Antibody variants against a helical patch on type III pantothenate kinase

The surface this antibody covers on type III pantothenate kinase (coaX) from Pseudoalteromonas translucida is mostly helical, with a few loop residues alongside. It mixes small alanines, larger hydrophobic side chains and several polar groups. All structures and effects on binding described here are computed by a model, not measured.

The target sequence: MKLLIDVGNTSLKAKLWQNEQVQACDLNNLPWHAITHVIYACVGRSELLNAILAQAAFNSISCFEAKVTKTLGGLTCAYEHFNNLGIDRWLALIASFTLYPNKACIVVDAGTATTIDVLNCDGQHLGGWILPGLDLMTRSLTQNTQRVFDDENTPFTNQLGINTPNGLKNGALVATIGAINQAKPYLNDKNTQIIFAGGYGSLLQQQFKESIFDPMLVIKGLNYWYELDENSNKL

The starting antibody Fv: VH: EVQLVQSGAEVKKPGSSVKVSCKASGGTFRTYIISWVRQAPGQGLEWMGTIIPFFGEAMYAQKFQGRVTITADESTSTAYMELSSLRSEDTAVYYCARGYPSRSGNYFDYWGQGTLVTVSS VL: NFMLTQPHSVSESPGKTVTISCTRSSGSIASNYVQWYQQRPGSAPTTVIYEDNQRPSGVPDRFSGSIDSSSNSASLTISGLKTEDEADYYCQSYDSSNHYVVFGGGTKLTVL

Folding the sequences together gives this model.
Amino acid sequence: MKLLIDVGNTSLKAKLWQNEQVQACDLNNLPWHAITHVIYACVGRSELLNAILAQAAFNSISCFEAKVTKTLGGLTCAYEHFNNLGIDRWLALIASFTLYPNKACIVVDAGTATTIDVLNCDGQHLGGWILPGLDLMTRSLTQNTQRVFDDENTPFTNQLGINTPNGLKNGALVATIGAINQAKPYLNDKNTQIIFAGGYGSLLQQQFKESIFDPMLVIKGLNYWYELDENSNKL
Amino acid sequence: EVQLVQSGAEVKKPGSSVKVSCKASGGTFRTYIISWVRQAPGQGLEWMGTIIPFFGEAMYAQKFQGRVTITADESTSTAYMELSSLRSEDTAVYYCARGYPSRSGNYFDYWGQGTLVTVSS
Amino acid sequence: NFMLTQPHSVSESPGKTVTISCTRSSGSIASNYVQWYQQRPGSAPTTVIYEDNQRPSGVPDRFSGSIDSSSNSASLTISGLKTEDEADYYCQSYDSSNHYVVFGGGTKLTVL
């Protein structure tokens, strides 16, 4: 059984991996005697992560931190300075590469930021875009203009807005859809898989026929990173 | 500022038990390491065991396995060390210490004032 | 299971420099961080060096720590000795294989 930990900017997500499946876990009641590996990614500092890693060491459990590399297995990072790519984007690419072999992929993580990454069928990451997330897009206008206001109960839709909250929210969604559509010309293949993750991933997925929403994409990426990196035997 | 305040000195008879408390204030308790270290008169420092209060599972030095129980209460930010089957050689000052949880090792950044336990027949 | 060996005592005059050694019996001294604690009579220990060579806030820069892999030892160096430096000094490391905190036997520093 593996413990998979993704520490983002605002939260820590932890899951168990057993029988090729993600399972829920309770950090207050971890099955330490059954855990064999801790696999994690972290942006910044986390006291809770440090405590988890120390407890794992007390139980003689090996811990492995995922890092961005220029290559991993058949996957190649587009960034010249590969360390500048966010680890969550790299893990999403690893998961997409592993789950959809020989497919071109557009990988969209719709969180605080919306990231769009393009992966060809040969495992080459071609690059991507970073956008403000849907909430951040709306807040940037309400905080920086006097006439634009928001209504928490107004949904995001792809229609023209006929009032200010609709214009604001629907504009953010349409801009995001437009950016995703602009990624398609970089791939010459009609069999492109669009994969959505993150808090707004389900909403965006509904706008694209035959796309997939995988809320565990980054977590799966941690496991696949470890399996692909296993030849190095890091400690 | 972080402080660790321990319970007062105790005089015990051989074969009895002692429970020493360590109350933390002014900093994070639940995710830090709390360790117990003793010092017999004229002797050096001896590690007894360690707990991370959040997980509640203590780890003990082999010498004390079976005689020492280390616990933590997050609601009161207090750690406890109980040593049973006391012998005269258990006469010592007992310290609690707070440390950073780290993959690369542990060091203690704050120490309690110490608790003298005297085992006298 | 390793031991950390320190000299039992050292002495030196005010204004001079002293070095206290801490030798690891098995495995590499460099595999885990070494800490140094100062303990004055009747007082709890305080940290003077952590993570081999780092000083906590408030510890004078005349206290320094170092690692020598060739002798498999750590050293605490105190320059410009003051009478207030008279104390017991302990090195400490961690046995990651057996998950033990390991202390050296301690060194009594006398400032004459």

Antibody residues carry H: for the heavy chain or L: for the light chain, and target residues have no prefix. Numbering runs sequentially along each chain. The starting design is the current lead until a variant outranks it.

What does H:p.Arg103Trp do in CDR-H3? It leaves predicted binding about the same. H:Arg103 rests against Leu53, while the tryptophan also reaches Ala57 and Cys63. Elsewhere, H:Glu57 gains a hydrogen bond to His33 and H:Pro101 loses Ala51. The wider hydrophobic contact brings no net benefit, and the arginine stays.

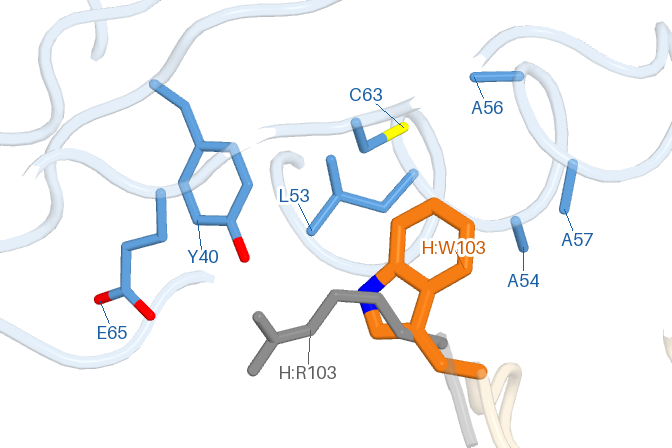
H:p.Arg103Trp beside Leu53, Ala57 and Cys63, with the old side chain gray, the new one orange and target residues blue. Here and below, any dashes link polar atoms that lie close in one sampled model; the text counts only contacts that most of the models share.

How does H:p.Glu57Phe fare in CDR-H2? It ranks lower and is set aside. The glutamate only grazes Trp32, Gln55 and Asn59. A purely hydrophobic ring may suit this partly polar edge poorly, but the variant cannot be placed reliably on the target, so that explanation is tentative.

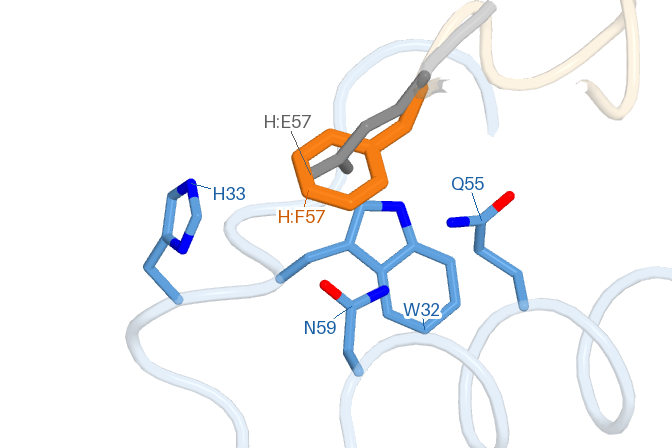
H:p.Glu57Phe with Trp32, His33, Gln55 and Asn59.

What happens when CDR-H2 takes H:p.Thr50Gly + H:p.Phe55His? Predicted binding is weaker, and neither mutation is kept. In the current lead, H:Thr50 meets Phe58, and H:Phe55 nestles among Trp32, Ala51, Ile52 and Gln55. Glycine removes a side chain, and histidine brings polarity to a largely hydrophobic patch. Either could be responsible, and the variant's position is too uncertain to show new contacts.

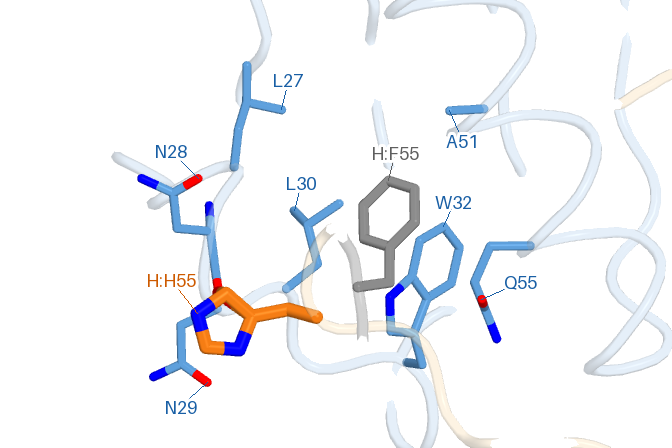
H:p.Phe55His with target residues including Trp32, Ala51 and Gln55.

What about H:p.Thr50Ala + H:p.Asn106Phe, in CDR-H2 and CDR-H3? The predicted gain is large, and this variant becomes the current lead. H:Ala50 keeps the threonine's contact with Phe58, while H:Phe106 sits against that ring, which the asparagine hardly reached. H:Thr31 also picks up Glu47 and H:Ile33 picks up Ala54, although H:Pro101 loses Ala51 and H:Arg103 loses Leu53. More hydrophobic surroundings for Phe58 plausibly help, but neither mutation can be credited alone.

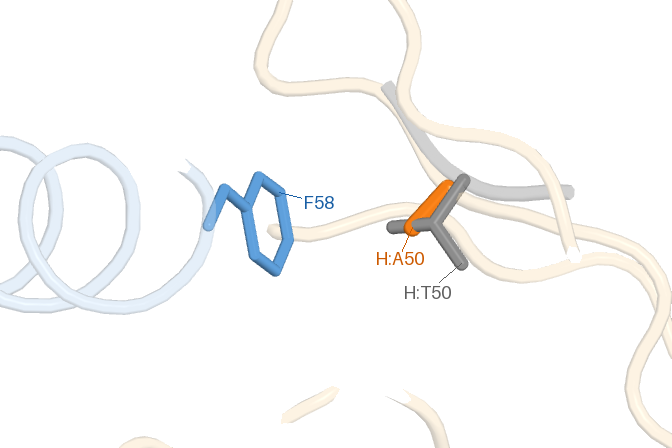
H:p.Thr50Ala next to Phe58.

What follows from H:p.Ile33Glu in CDR-H1? Predicted affinity is far lower, so the isoleucine remains. H:Ile33 lies against Ala54 in the current lead, and the glutamate variant has no dependable modelled arrangement. A likely reason is the cost of burying a charge against a methyl group that offers it no partner.

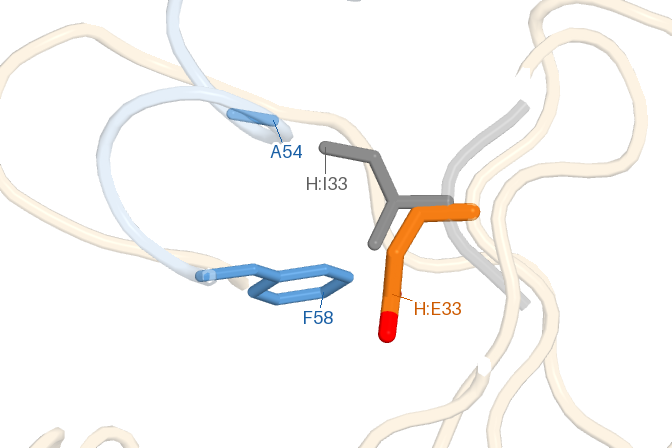
H:p.Ile33Glu with Ala54 and Phe58.

Where does H:p.Glu57Gln rank? It comes out about level with the current lead and is not carried forward. The neutral amide turns a marginal contact with Gln55 into a hydrogen bond, and H:Tyr100 gains one to Arg45. Such bonds may do little more than replace bonds to water.

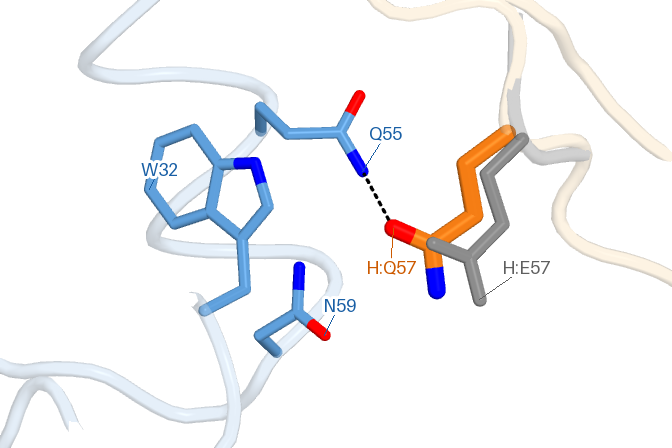
H:p.Glu57Gln with Trp32, Gln55 and Asn59.

How does CDR-H2 respond to H:p.Ala50Thr + H:p.Ile52Phe? The predicted loss is large, and the pair is dropped. Beforehand, H:Ala50 touches Phe58 and H:Ile52 fits among Ala51, Ala54, Gln55 and Phe58; afterwards, the antibody's placement is unreliable. Phenylalanine may be too bulky so close to the helix, but the return of threonine could also contribute.

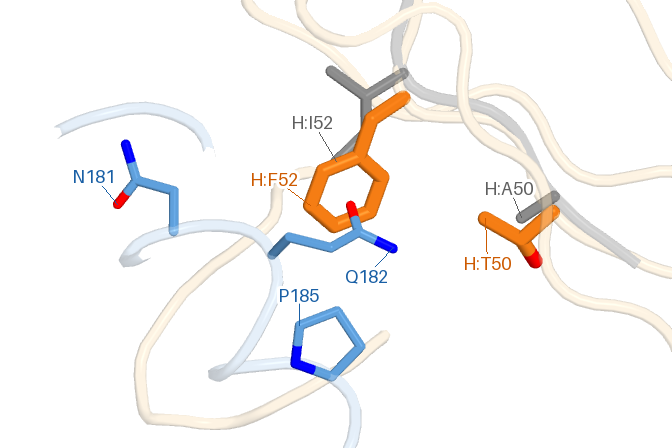
H:p.Ala50Thr + H:p.Ile52Phe, with the old binder laid onto the new pose and Asn181, Gln182 and Pro185 drawn.

What comes of H:p.Pro101Tyr in CDR-H3? Predicted binding is stronger, making this the current lead. The proline contacts Asn50, whereas tyrosine spreads across Leu53, Ala54 and Ala57. The short alanine side chains probably leave a shallow surface that a broad ring can cover. The gain comes even though H:Phe106 loses its contact with Phe58.

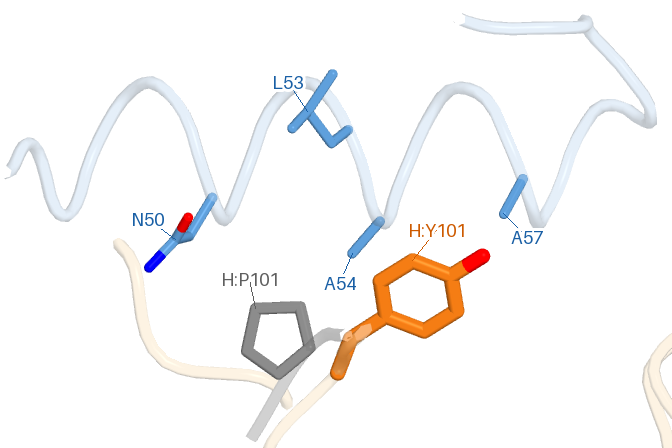
H:p.Pro101Tyr with Asn50, Leu53, Ala54 and Ala57.

What is the effect of H:p.Thr31Asn in CDR-H1? The variant ranks lower, and threonine is retained. H:Thr31 hydrogen-bonds to Glu47 and sits against Glu47, Leu48 and Ala51, all of which asparagine merely brushes. Threonine's hydroxyl and methyl seem well matched to this mixed surface. H:Arg103 also comes near the like-charged Lys67, which may add to the cost. A new bond from H:Tyr100 to Asn50 and the return of H:Phe106 to Phe58 do not compensate.

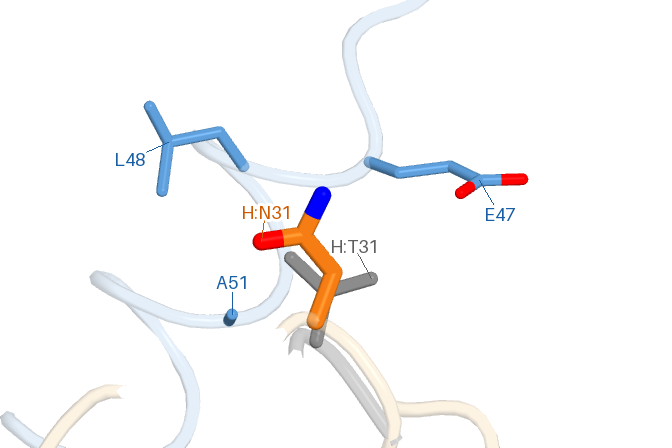
H:p.Thr31Asn with Glu47, Leu48 and Ala51.

And H:p.Arg103Asn, in CDR-H3? Predicted affinity is essentially unchanged, so the current lead stands. The arginine now only skims Glu65, and asparagine just reaches Tyr40. Among other shifts, H:Phe106 gains Ala54 and Phe58 while H:Ala50 loses Phe58. Since tryptophan also makes little difference here, the position appears peripheral.

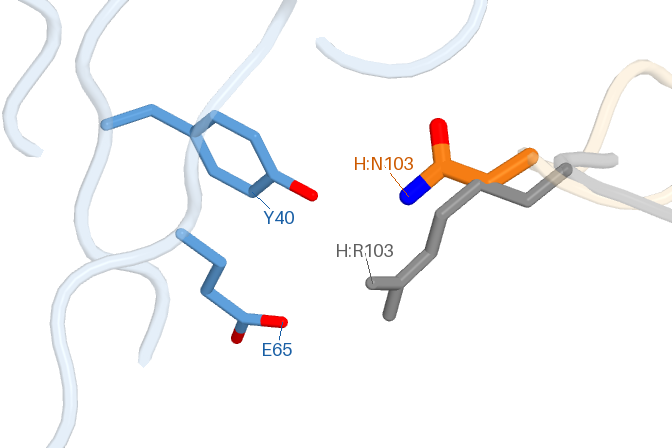
H:p.Arg103Asn with Tyr40 and Glu65.

How does H:p.Phe54Ile play out in CDR-H2? It ranks higher and takes over as the current lead. The phenylalanine leans on Leu27, Asn28 and Leu48, and the smaller isoleucine scarcely meets them, so the local contacts do not explain the gain. H:Phe106 does regain Phe58, which might reflect easier seating of the antibody, though that contact also returns in variants that do not improve.

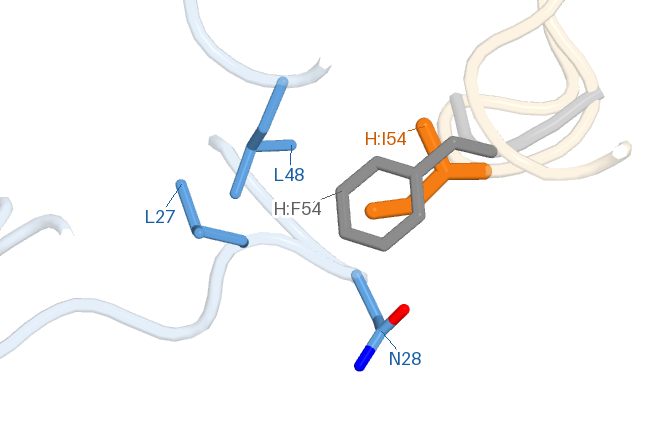
H:p.Phe54Ile with Leu27, Asn28 and Leu48.

What does H:p.Glu57Tyr bring? There is no clear predicted gain or loss, and glutamate stays. Its hydrogen bond to His33 gives way to tyrosine contacts with His33, Gln55 and Asn59, including a backbone hydrogen bond with Gln55. Meanwhile, H:Thr31 loosens against Glu47 and Ala51, and L:His99 in CDR-L3 loses its bond to Ser60, so the changes may cancel. A ring is evidently tolerated here, and the contrast with phenylalanine could reflect either the hydroxyl or the different lead.

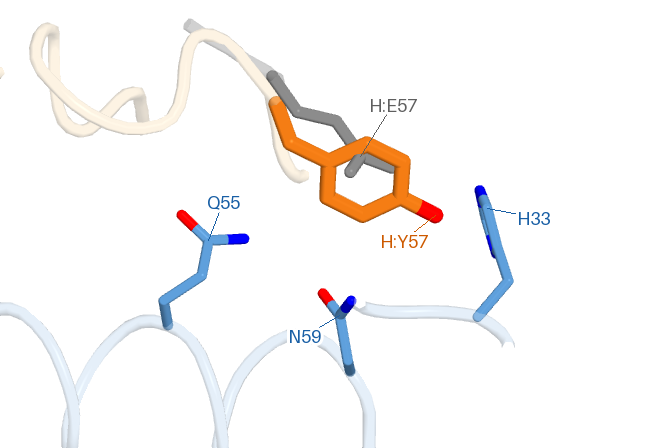
H:p.Glu57Tyr with His33, Gln55 and Asn59.

Where does H:p.Tyr101Met leave the design? It ranks about the same, and tyrosine is kept. Methionine preserves the contacts with Ala54 and Ala57 and trades Leu53 for Phe58. This suggests that covering the alanines with a sizeable nonpolar surface matters more than having an aromatic ring.

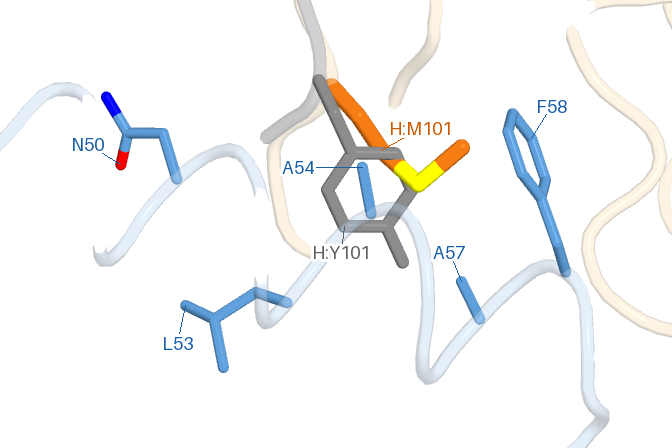
H:p.Tyr101Met with Leu53, Ala54, Ala57 and Phe58.

What happens with H:p.Ile52Leu in CDR-H2? Predicted binding is weaker, so isoleucine remains. Both isomers contact Ala51, Ala54, Gln55 and Phe58. With leucine, however, H:Ile33 loses Ala54 and H:Ala50 loses Phe58, while H:Thr28 and H:Tyr32 gain hydrogen bonds to Glu47. Moving the branch in the side chain may disturb the neighbouring hydrophobic fit by more than those bonds repay.

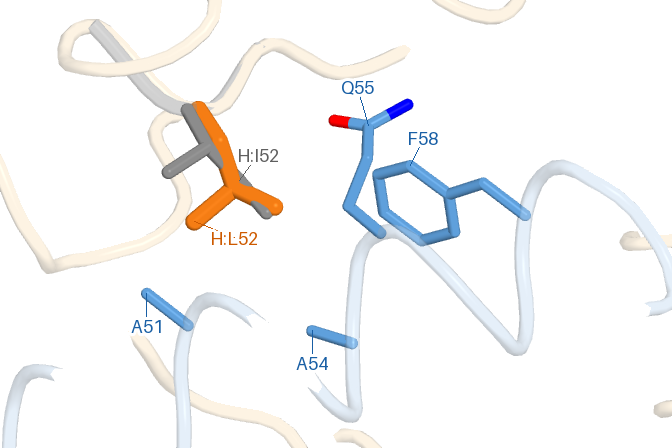
H:p.Ile52Leu with Ala51, Ala54, Gln55 and Phe58.

The best design overall carries H:p.Thr50Ala + H:p.Phe54Ile + H:p.Pro101Tyr + H:p.Asn106Phe. It ranks far higher than the start, and its interface is modelled with confidence.

Its sequence: VH: EVQLVQSGAEVKKPGSSVKVSCKASGGTFRTYIISWVRQAPGQGLEWMGAIIPIFGEAMYAQKFQGRVTITADESTSTAYMELSSLRSEDTAVYYCARGYYSRSGFYFDYWGQGTLVTVSS VL: NFMLTQPHSVSESPGKTVTISCTRSSGSIASNYVQWYQQRPGSAPTTVIYEDNQRPSGVPDRFSGSIDSSSNSASLTISGLKTEDEADYYCQSYDSSNHYVVFGGGTKLTVL

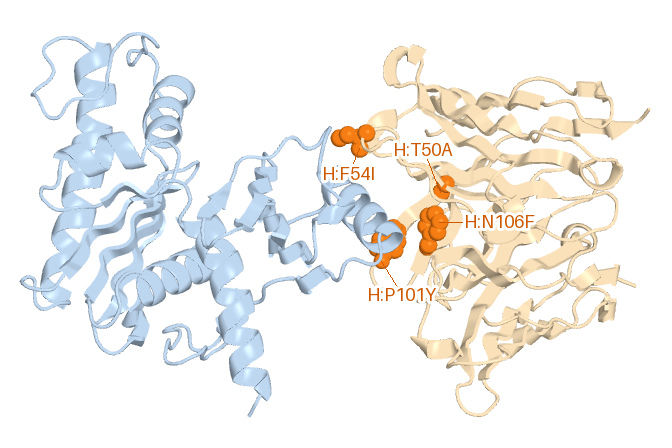
The whole final complex, with the target pale blue, the binder pale orange and the side chains that differ from the start as orange spheres.

So what does this target want from a binder? The predictions favor a close hydrophobic fit along the helical face bearing Ala51, Ala54, Ala57 and Phe58. H:Ile33, H:Ala50, H:Ile52, H:Met59 and H:Phe106 surround Phe58, with the small alanine and the aromatic phenylalanine supported only as a pair. Isoleucine is preferred to leucine at H:52, and either tyrosine or methionine at H:101 covers Ala54 and Ala57. H:Phe55 occupies the patch by Trp32 and Ile52, while the adjacent H:54 does better with isoleucine than with a ring.

Around that core, the predictions favor threonine at H:31, where it can both bond to Glu47 and touch nonpolar neighbours. Hydrogen bonds from H:Arg30 to Asn28, and from L:His99 to Ser60 and the Ala57 backbone, are present but untested by mutation. H:103 tolerates varied side chains and H:57 accepts glutamate, glutamine or tyrosine, with no clear reward for extra contacts at either. The changes to avoid are a negative charge at H:33, asparagine at H:31, phenylalanine at H:57 and a reshaped side chain at H:52, along with the pairings of H:Gly50 with H:His55 and H:Thr50 with H:Phe52.